The target is the cell division protein ZapE, from Gammaproteobacteria. The site is an exposed strand edge, together with the neighbouring loops and a helix.

Target sequence: MYLHPIDSTTDQKLKQNFADLAPDQRVMETDAVLTILDRELRVKRMAEDVVWFEFKELCGGPRSAFDYVEIAKLFHAIILSDVPAMDDLHNDQARRFISLIDEFYDRRVKLIVAAAVEVSAIYAGQQLAFEFERTQSRLIEMQSHNYLCREHLA

Starting minibinder, 76 residues: SRHPGDSVALHVSEKRHGDLASLLLTAVVDIDGEPAAFRAVLLTVDPDDPADRARVERTLRELEAWGERVIAEARQ

Modelled complex:
Amino acid sequence: MYLHPIDSTTDQKLKQNFADLAPDQRVMETDAVLTILDRELRVKRMAEDVVWFEFKELCGGPRSAFDYVEIAKLFHAIILSDVPAMDDLHNDQARRFISLIDEFYDRRVKLIVAAAVEVSAIYAGQQLAFEFERTQSRLIEMQSHNYLCREHLA
Amino acid sequence: SRHPGDSVALHVSEKRHGDLASLLLTAVVDIDGEPAAFRAVLLTVDPDDPADRARVERTLRELEAWGERVIAEARQ
């Protein structure tokens, strides 16, 4: 699922999607922190195998493909919220987002995205335009019935 | 002082992939029966390696100690 634009209904929609993905699981949301590779991440919500991150936690700081691999190994479903439109002023974040999508896609993670803009408009820069074509294609495929029926590769 | 609604609960969930496992080590702090704080550590380990077992045990003790400090600070 890909939600855009972000508005006053987005938070409740994401909460409902989290509940649907983690039925009858204990949900951790108060002052919730996950440590991966000796570095802390704030999480919006976490259950046993479902996690909700804001974009800035995964892509706004010093993270790499190694972090995304570790997340994808454990969590079969991930919510990523507040994904911004990016251009050539945001290429560090865009490179991390490309890596994040690559690792989640390779492991058949179920991904729910809430973004500022439609999927075709996420990246408006020039430097990563070619690489982002694959990322866009993968984001679209990750919403398809065939993808969502695949078993998660831990 | 410790009240009846205060607790630190530790959990471990595991997913195996070949000879390795991804472990989610979790501490949940309740104060007056309500969730107050949560910390988790994700480790990839060889479950048969004694050094990795020791790392898991140490991490769980550190999470428990963190949870006890949260309760103690709330009760100051």
């Amino acid at each position: 699922m890909y939600l855009h634009p972000i508005d006053s209904t987005t938070d409740q929609k994401l909460k409902q999607n989290f509940a649907d993905l983690a039925p009858d699981q204990r949900v951790m949301e108060t002052d919730a922190v996950l440590t991966i590779l000796d570095r802390e991440l704030r999480v919006k919500r976490m259950a046993e195998d479902v996690v909700w991150f804001e974009f800035k936690e995964l892509c706004g700081g010093p993270r790499s493909a190694f972090d995304y691999v570790e997340i994808a190994k454990l969590f079969h479903a991930i919510i990523l919220s507040d994904v911004p439109a990016m251009d050539d002023l945001h290429n560090d974040q865009a490179r991390r987002f490309i890596s994040l999508i690559d690792e989640f896609y390779d492991r058949r993670v179920k991904l729910i995205v809430a973004a500022a803009v439609e999927v075709s408009a996420i990246y408006a820069g020039q430097q990563l335009a070619f690489e982002f074509e694959r990322t866009q294609s993968r984001l679209i495929e990750m919403q398809s019935h065939n993808y969502l029926c695949r078993e998660h590769l831990a | 002082s410790r009240h009846p609604g205060d607790s630190v609960a530790l959990h471990v969930s595991e997913k195996r992939h070949g000879d390795l496992a991804s472990l989610l080590l979790t501490a949940v702090v309740d104060i007056d029966g309500e969730p107050a704080a949560f910390r988790a550590v994700l480790l990839t380990v060889d479950p048969d390696d004694p050094a990795d077992r020791a790392r898991v045990e140490r991490t769980l003790r550190e999470l428990e100690a963190w949870g006890e400090r949260v309760i103690a600070e709330a009760r100051q």

The binder's third strand pairs backbone to backbone with target D31, V33 and T35, while its first two strands rest against target M28, E48 and L74. All structures and binding outcomes here are computed rather than measured. Each mutant carries swaps in the binder and is compared with the reference, the best design so far.

## Mutant 1

Q: Rank R39M with L42Q against the reference: which is predicted to bind more strongly?

A: The reference, by far. Binder R39 forms a salt bridge with target D31, and binder L42 lies against target E70 and L74. The swaps remove a charge and make a greasy contact polar; either may explain why the mutant finds no reliable placement.

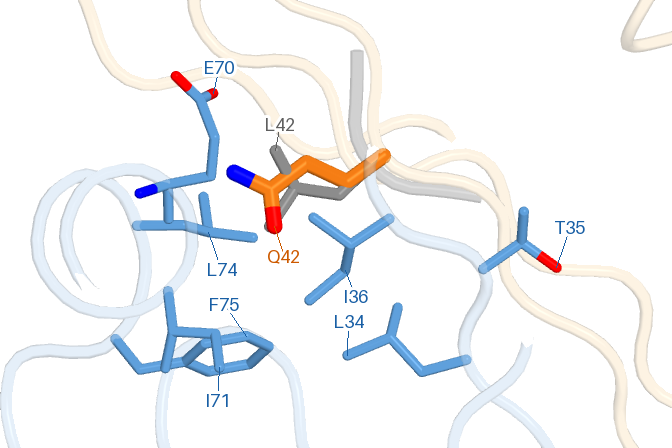
L42Q overlaid on the reference pose near target E70 and L74, with the old side chain gray, the new orange and target residues blue. Each close-up shows one of several predicted models, with close polar atoms joined by dashes; a bond that most other predictions lack is treated as absent in the text.

## Mutant 2

Q: Do K15D, R16Y and R39E enhance predicted binding?

A: No, they sharply reduce it, leaving the pose uncertain. Binder K15 hydrogen-bonds to target L74 and H152, while binder R16 has no lasting contact. Aspartate probably cannot replace that lysine, and glutamate at 39 may repel target D31.

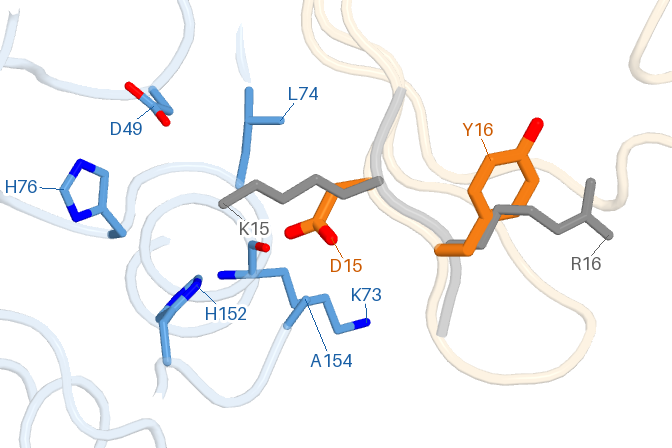
K15D and R16Y overlaid on the reference pose near target L74 and H152.

## Mutant 3

Q: Classify A36V with A37S for predicted affinity: enhancing, neutral or detrimental?

A: Enhancing, and both swaps enter the reference. Both alanines only graze target T30 and D31, as does the new valine. The serine adds a hydrogen bond to D31, and binder L24 gains contact with target E48. The hydroxyl plausibly helps, although neither swap is tested alone.

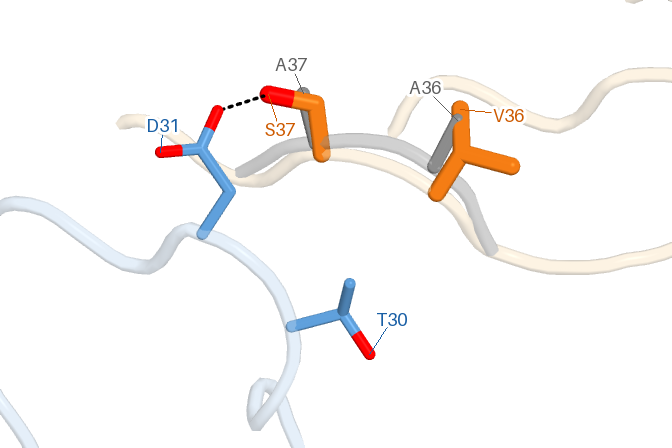
A36V and A37S beside target T30 and D31.

## Mutant 4

Q: Which is predicted to bind more strongly, A40K with L42M or the reference?

A: The reference, by a wide margin; the mutant has no dependable pose. Binder A40 and L42 both pair with the target strand, and A40 tucks against target M46, where a long, charged lysine probably fits poorly.

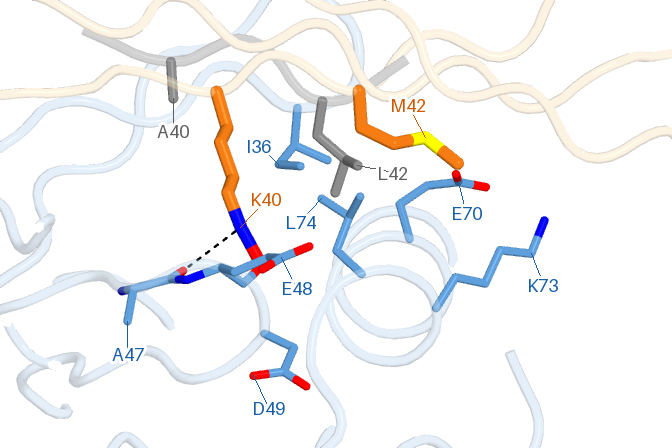
A40K and L42M with target I36, E48 and L74.

## Mutant 5

Q: Does S37L with L42F enhance modelled binding?

A: No, it greatly reduces it, and no clear placement emerges. Leucine lacks the hydroxyl that bonds to target D31, and phenylalanine may crowd target E70 and L74.

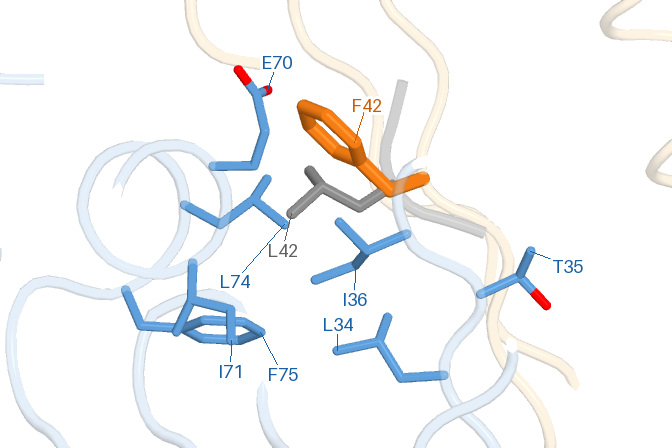
L42F near target T35, E70 and L74.

## Mutant 6

Q: Are S37V, F38Y and R39Q together enhancing, neutral or detrimental for predicted affinity?

A: Strongly detrimental. Positions 37 and 39 lose their bonds to target D31. The tyrosine still touches target M28 but gives up the phenylalanine's backbone pairing. The binder shifts, also losing contacts with target E48, F75 and H152, which suggests that this stretch holds the sheet in place.

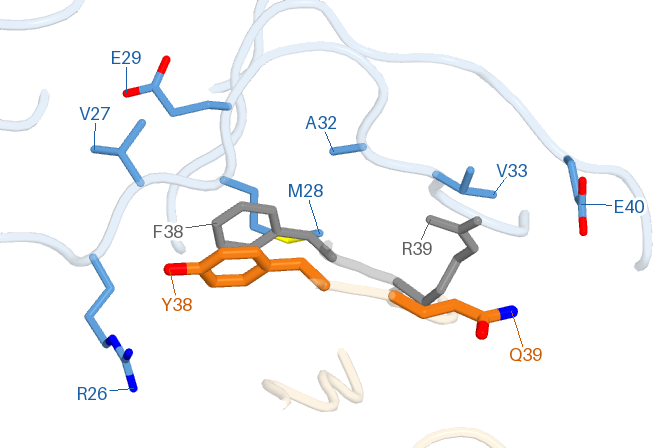
F38Y and R39Q near target M28, V33 and E40.

## Mutant 7

Q: Rank S13Y, V28K and A40P together against the reference: which has stronger predicted binding?

A: The reference, by far; the mutant cannot be placed reliably. Binder S13 touches target E48, and binder V28 touches target R26, which may repel lysine. Proline lacks the backbone NH that binder A40 uses for strand pairing.

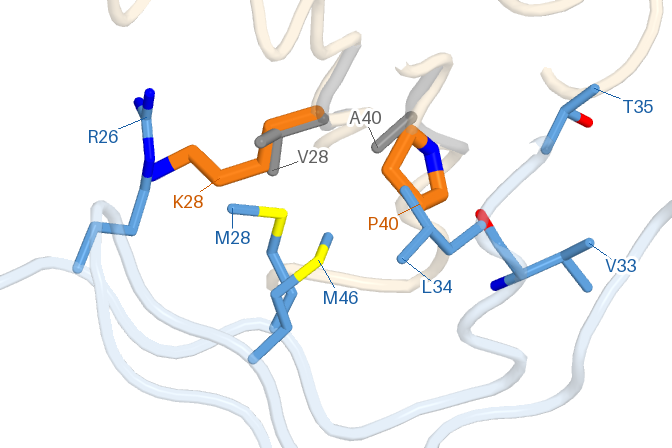
A40P and V28K overlaid on the reference pose near target R26, V33 and T35.

## Mutant 8

Q: Does H11M with S37K enhance predicted binding?

A: No, it falls steeply. Methionine settles against target R26 and M28, where histidine only brushes R26. Lysine trades the serine's hydrogen bond for a salt bridge with target D31, and binder L24 loses target E48. These contacts do not explain so large a drop.

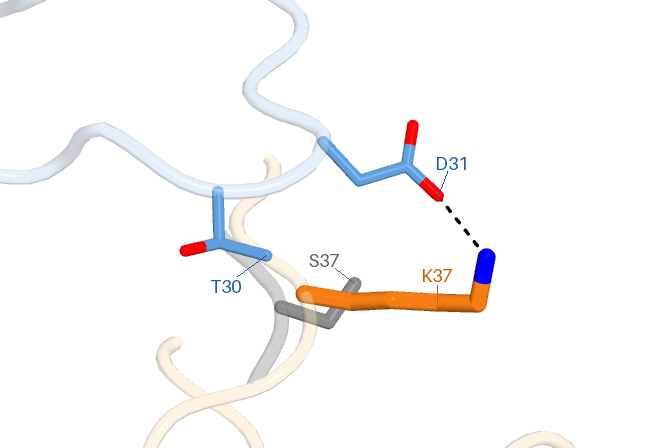
S37K beside target T30 and D31.

## Mutant 9

Q: Classify K15E, F38V and R39E for computed affinity: enhancing, neutral or detrimental?

A: Highly detrimental, with no trustworthy pose. The swaps remove the lysine bonded to target H152, the ring lying on target M28, T30 and A32, and the arginine paired with target D31. Charge repulsion at D31 may contribute.

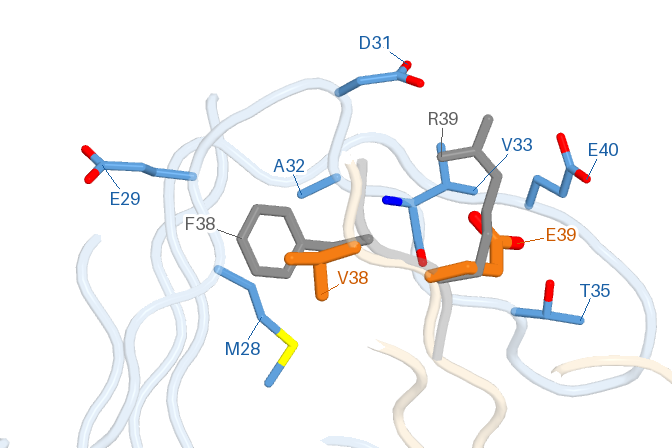
F38V and R39E overlaid on the reference pose near target M28 and D31.

## Mutant 10

Q: Which is expected to bind more strongly, H17R with F38R or the reference?

A: The reference, by a large margin, and the mutant's position is unresolved. Binder H17 rests on target K73 and A154, so arginine there may meet repulsion. At 38, arginine brings charge to the nonpolar target M28 and A32.

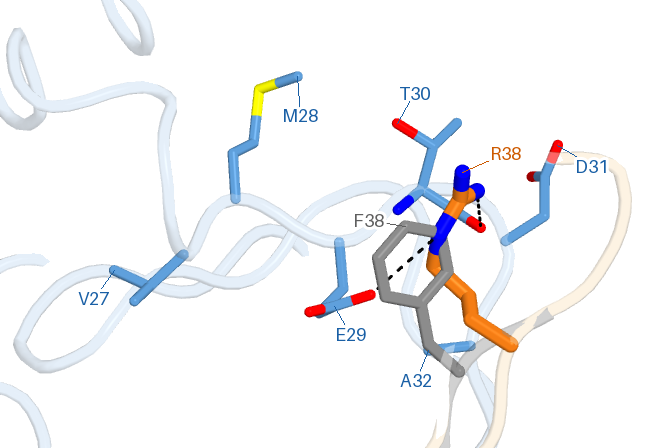
F38R near target M28, T30 and A32.

## Mutant 11

Q: Do S13T, S22T and L42F enhance predicted binding?

A: No, they weaken it severely and leave the pose in doubt. Binder S13 meets target E48, while binder S22 and L42 both meet target L74. Every swap adds bulk, perhaps too much around L74.

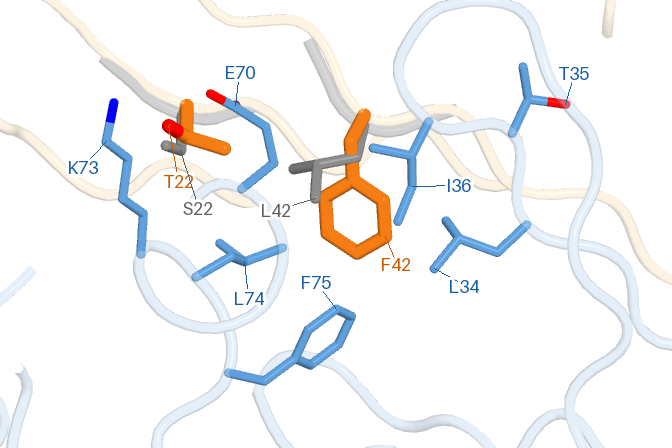
L42F and S22T overlaid on the reference pose near target E70 and L74.

## Mutant 12

Q: Is S22G with T26I enhancing, neutral or detrimental for modelled affinity?

A: Very detrimental, with no settled placement. Glycine removes the side chain touching target L74 and may loosen the second strand. Isoleucine would seem to suit the threonine's neighbour, target M28, so the cause is unclear.

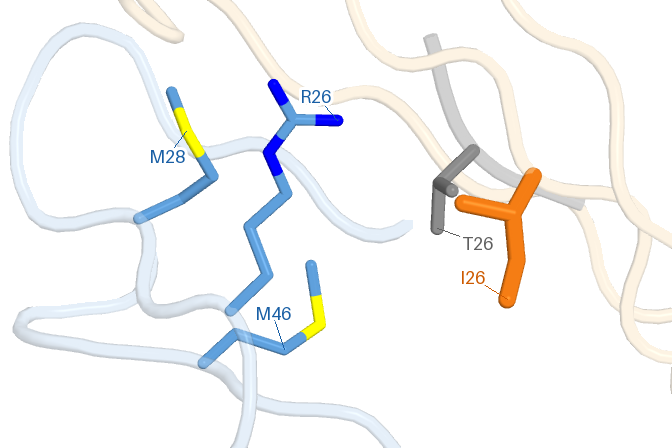
T26I near target R26, M28 and M46.

## Mutant 13

Q: Rank F38Y with R39L against the reference: which is predicted to bind more strongly?

A: The reference, by far; the mutant lacks a convincing pose. Tyrosine adds a hydroxyl to the ring beside target M28. Leucine might preserve the arginine's contact with target V33, but cannot form its salt bridge to target D31.

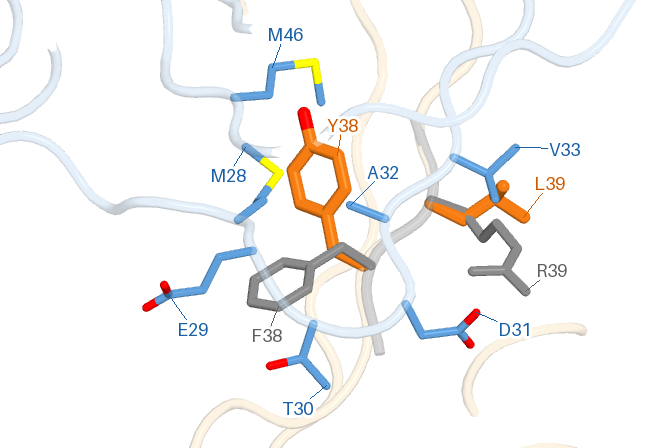
F38Y and R39L overlaid on the reference pose near target M28, D31 and V33.

## Mutant 14

Q: Does R16K with R39A enhance computed binding?

A: No, it greatly reduces it. Alanine loses the arginine's bonds to target D31 and only skims target V33. Binder S37 and F38 also lose their hydrogen bonds to D31, although binder V28 gains target M28. Neither residue at 16 makes lasting contact, so losing R39 is the likelier cause.

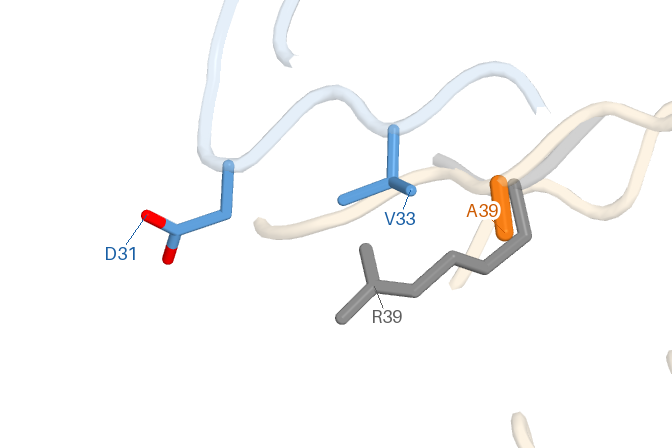
R39A beside target D31 and V33.

## Mutant 15

Q: Classify S22R, R39F and L42P for predicted affinity: enhancing, neutral or detrimental?

A: Severely detrimental, with the placement uncertain. Arginine may crowd target L74 where serine fits, phenylalanine cannot pair with the charge on target D31, and proline probably disrupts the backbone bond to target T35.

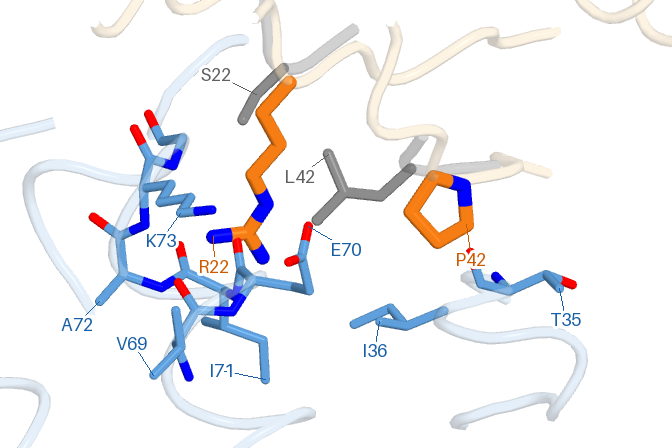
L42P and S22R overlaid on the reference pose near target T35 and L74.

## Mutant 16

Q: Rank F38A, L42A and W66E together against the reference: which is predicted to bind more strongly?

A: The mutant appears stronger and becomes the reference. Both alanines keep their backbone pairing. Position 38 retains target M28 and A32 but releases T30, while 42 releases target E70 and L74. Position 66, in the binder's helix, has no lasting contact before or after.

Binder A40 gains target L34 and binder V28 gains target M28. Lost are the hydrogen bonds from binder K15 to target H152 and binder S37 to target D31, plus binder L24's contact with target E48. Smaller side chains may let the sheets settle closer, but no swap is isolated.

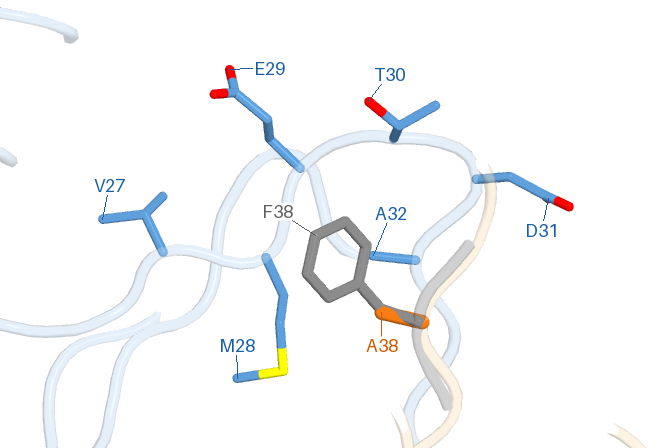
F38A near target M28 and A32.

## Mutant 17

Q: Do A9G, H11D and V36I enhance predicted binding?

A: No, it is essentially unaltered, and the reference stays. Glycine loses a faint contact with target R26, and aspartate touches R26 less than histidine does. Isoleucine, like valine, only grazes target T30 and D31. These contacts seem peripheral.

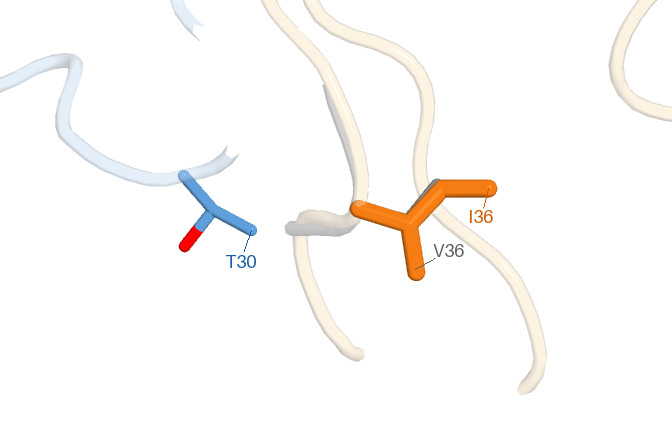
V36I beside target T30.

## Mutant 18

Q: Are V36T, S37N and A42V together enhancing, neutral or detrimental for predicted affinity?

A: Strongly detrimental. Position 36 remains marginal, and asparagine loosens the serine's contact with target D31. Valine keeps the backbone bond to target T35 and adds contacts with target L34, I36 and L74. The contacts give no clear explanation, though the branched side chain might wedge the sheets apart.

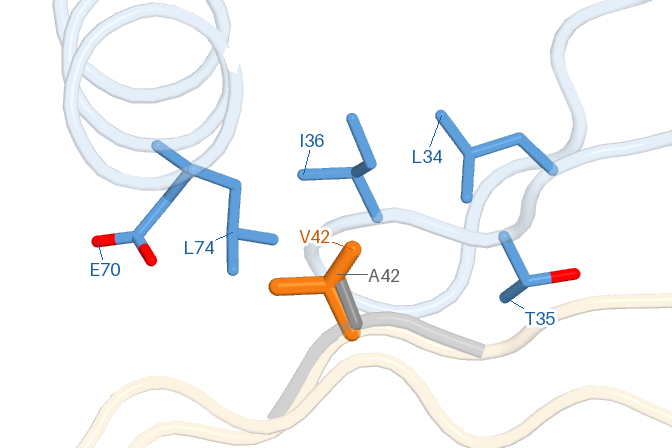
A42V among target L34, I36 and L74.

## What the predictions favor

The best design is mutant 16, carrying A36V, A37S, F38A, L42A and W66E. It is predicted to bind far better than the start.

Final sequence: SRHPGDSVALHVSEKRHGDLASLLLTAVVDIDGEPVSARAVALTVDPDDPADRARVERTLRELEAEGERVIAEARQ

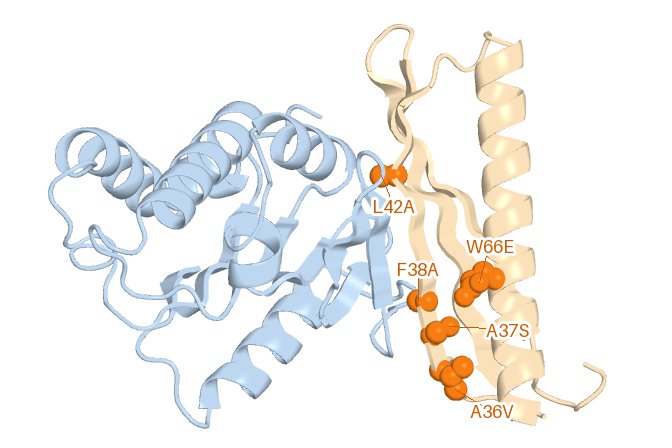
The final complex, with the target pale blue, the binder pale orange and side chains that differ from the start as orange spheres.

The predictions favor a binder strand whose positions 38, 40 and 42 pair with the backbone of target D31, V33 and T35, with alanine at all three in the best design. They favor arginine at binder 39 and a small serine at 37 beside target D31. Every mutant replacing R39 fares far worse, though always alongside other swaps. Binder K15, H17, S22 and L24 supply polar and nonpolar contacts around target K73 to F75, while binder T26 and V28 cover target M28.

The predictions disfavor combinations that put proline in the pairing strand, acidic residues at binder 15 or 39, positive charge at 38 or 40, or extra bulk at 37 or 42.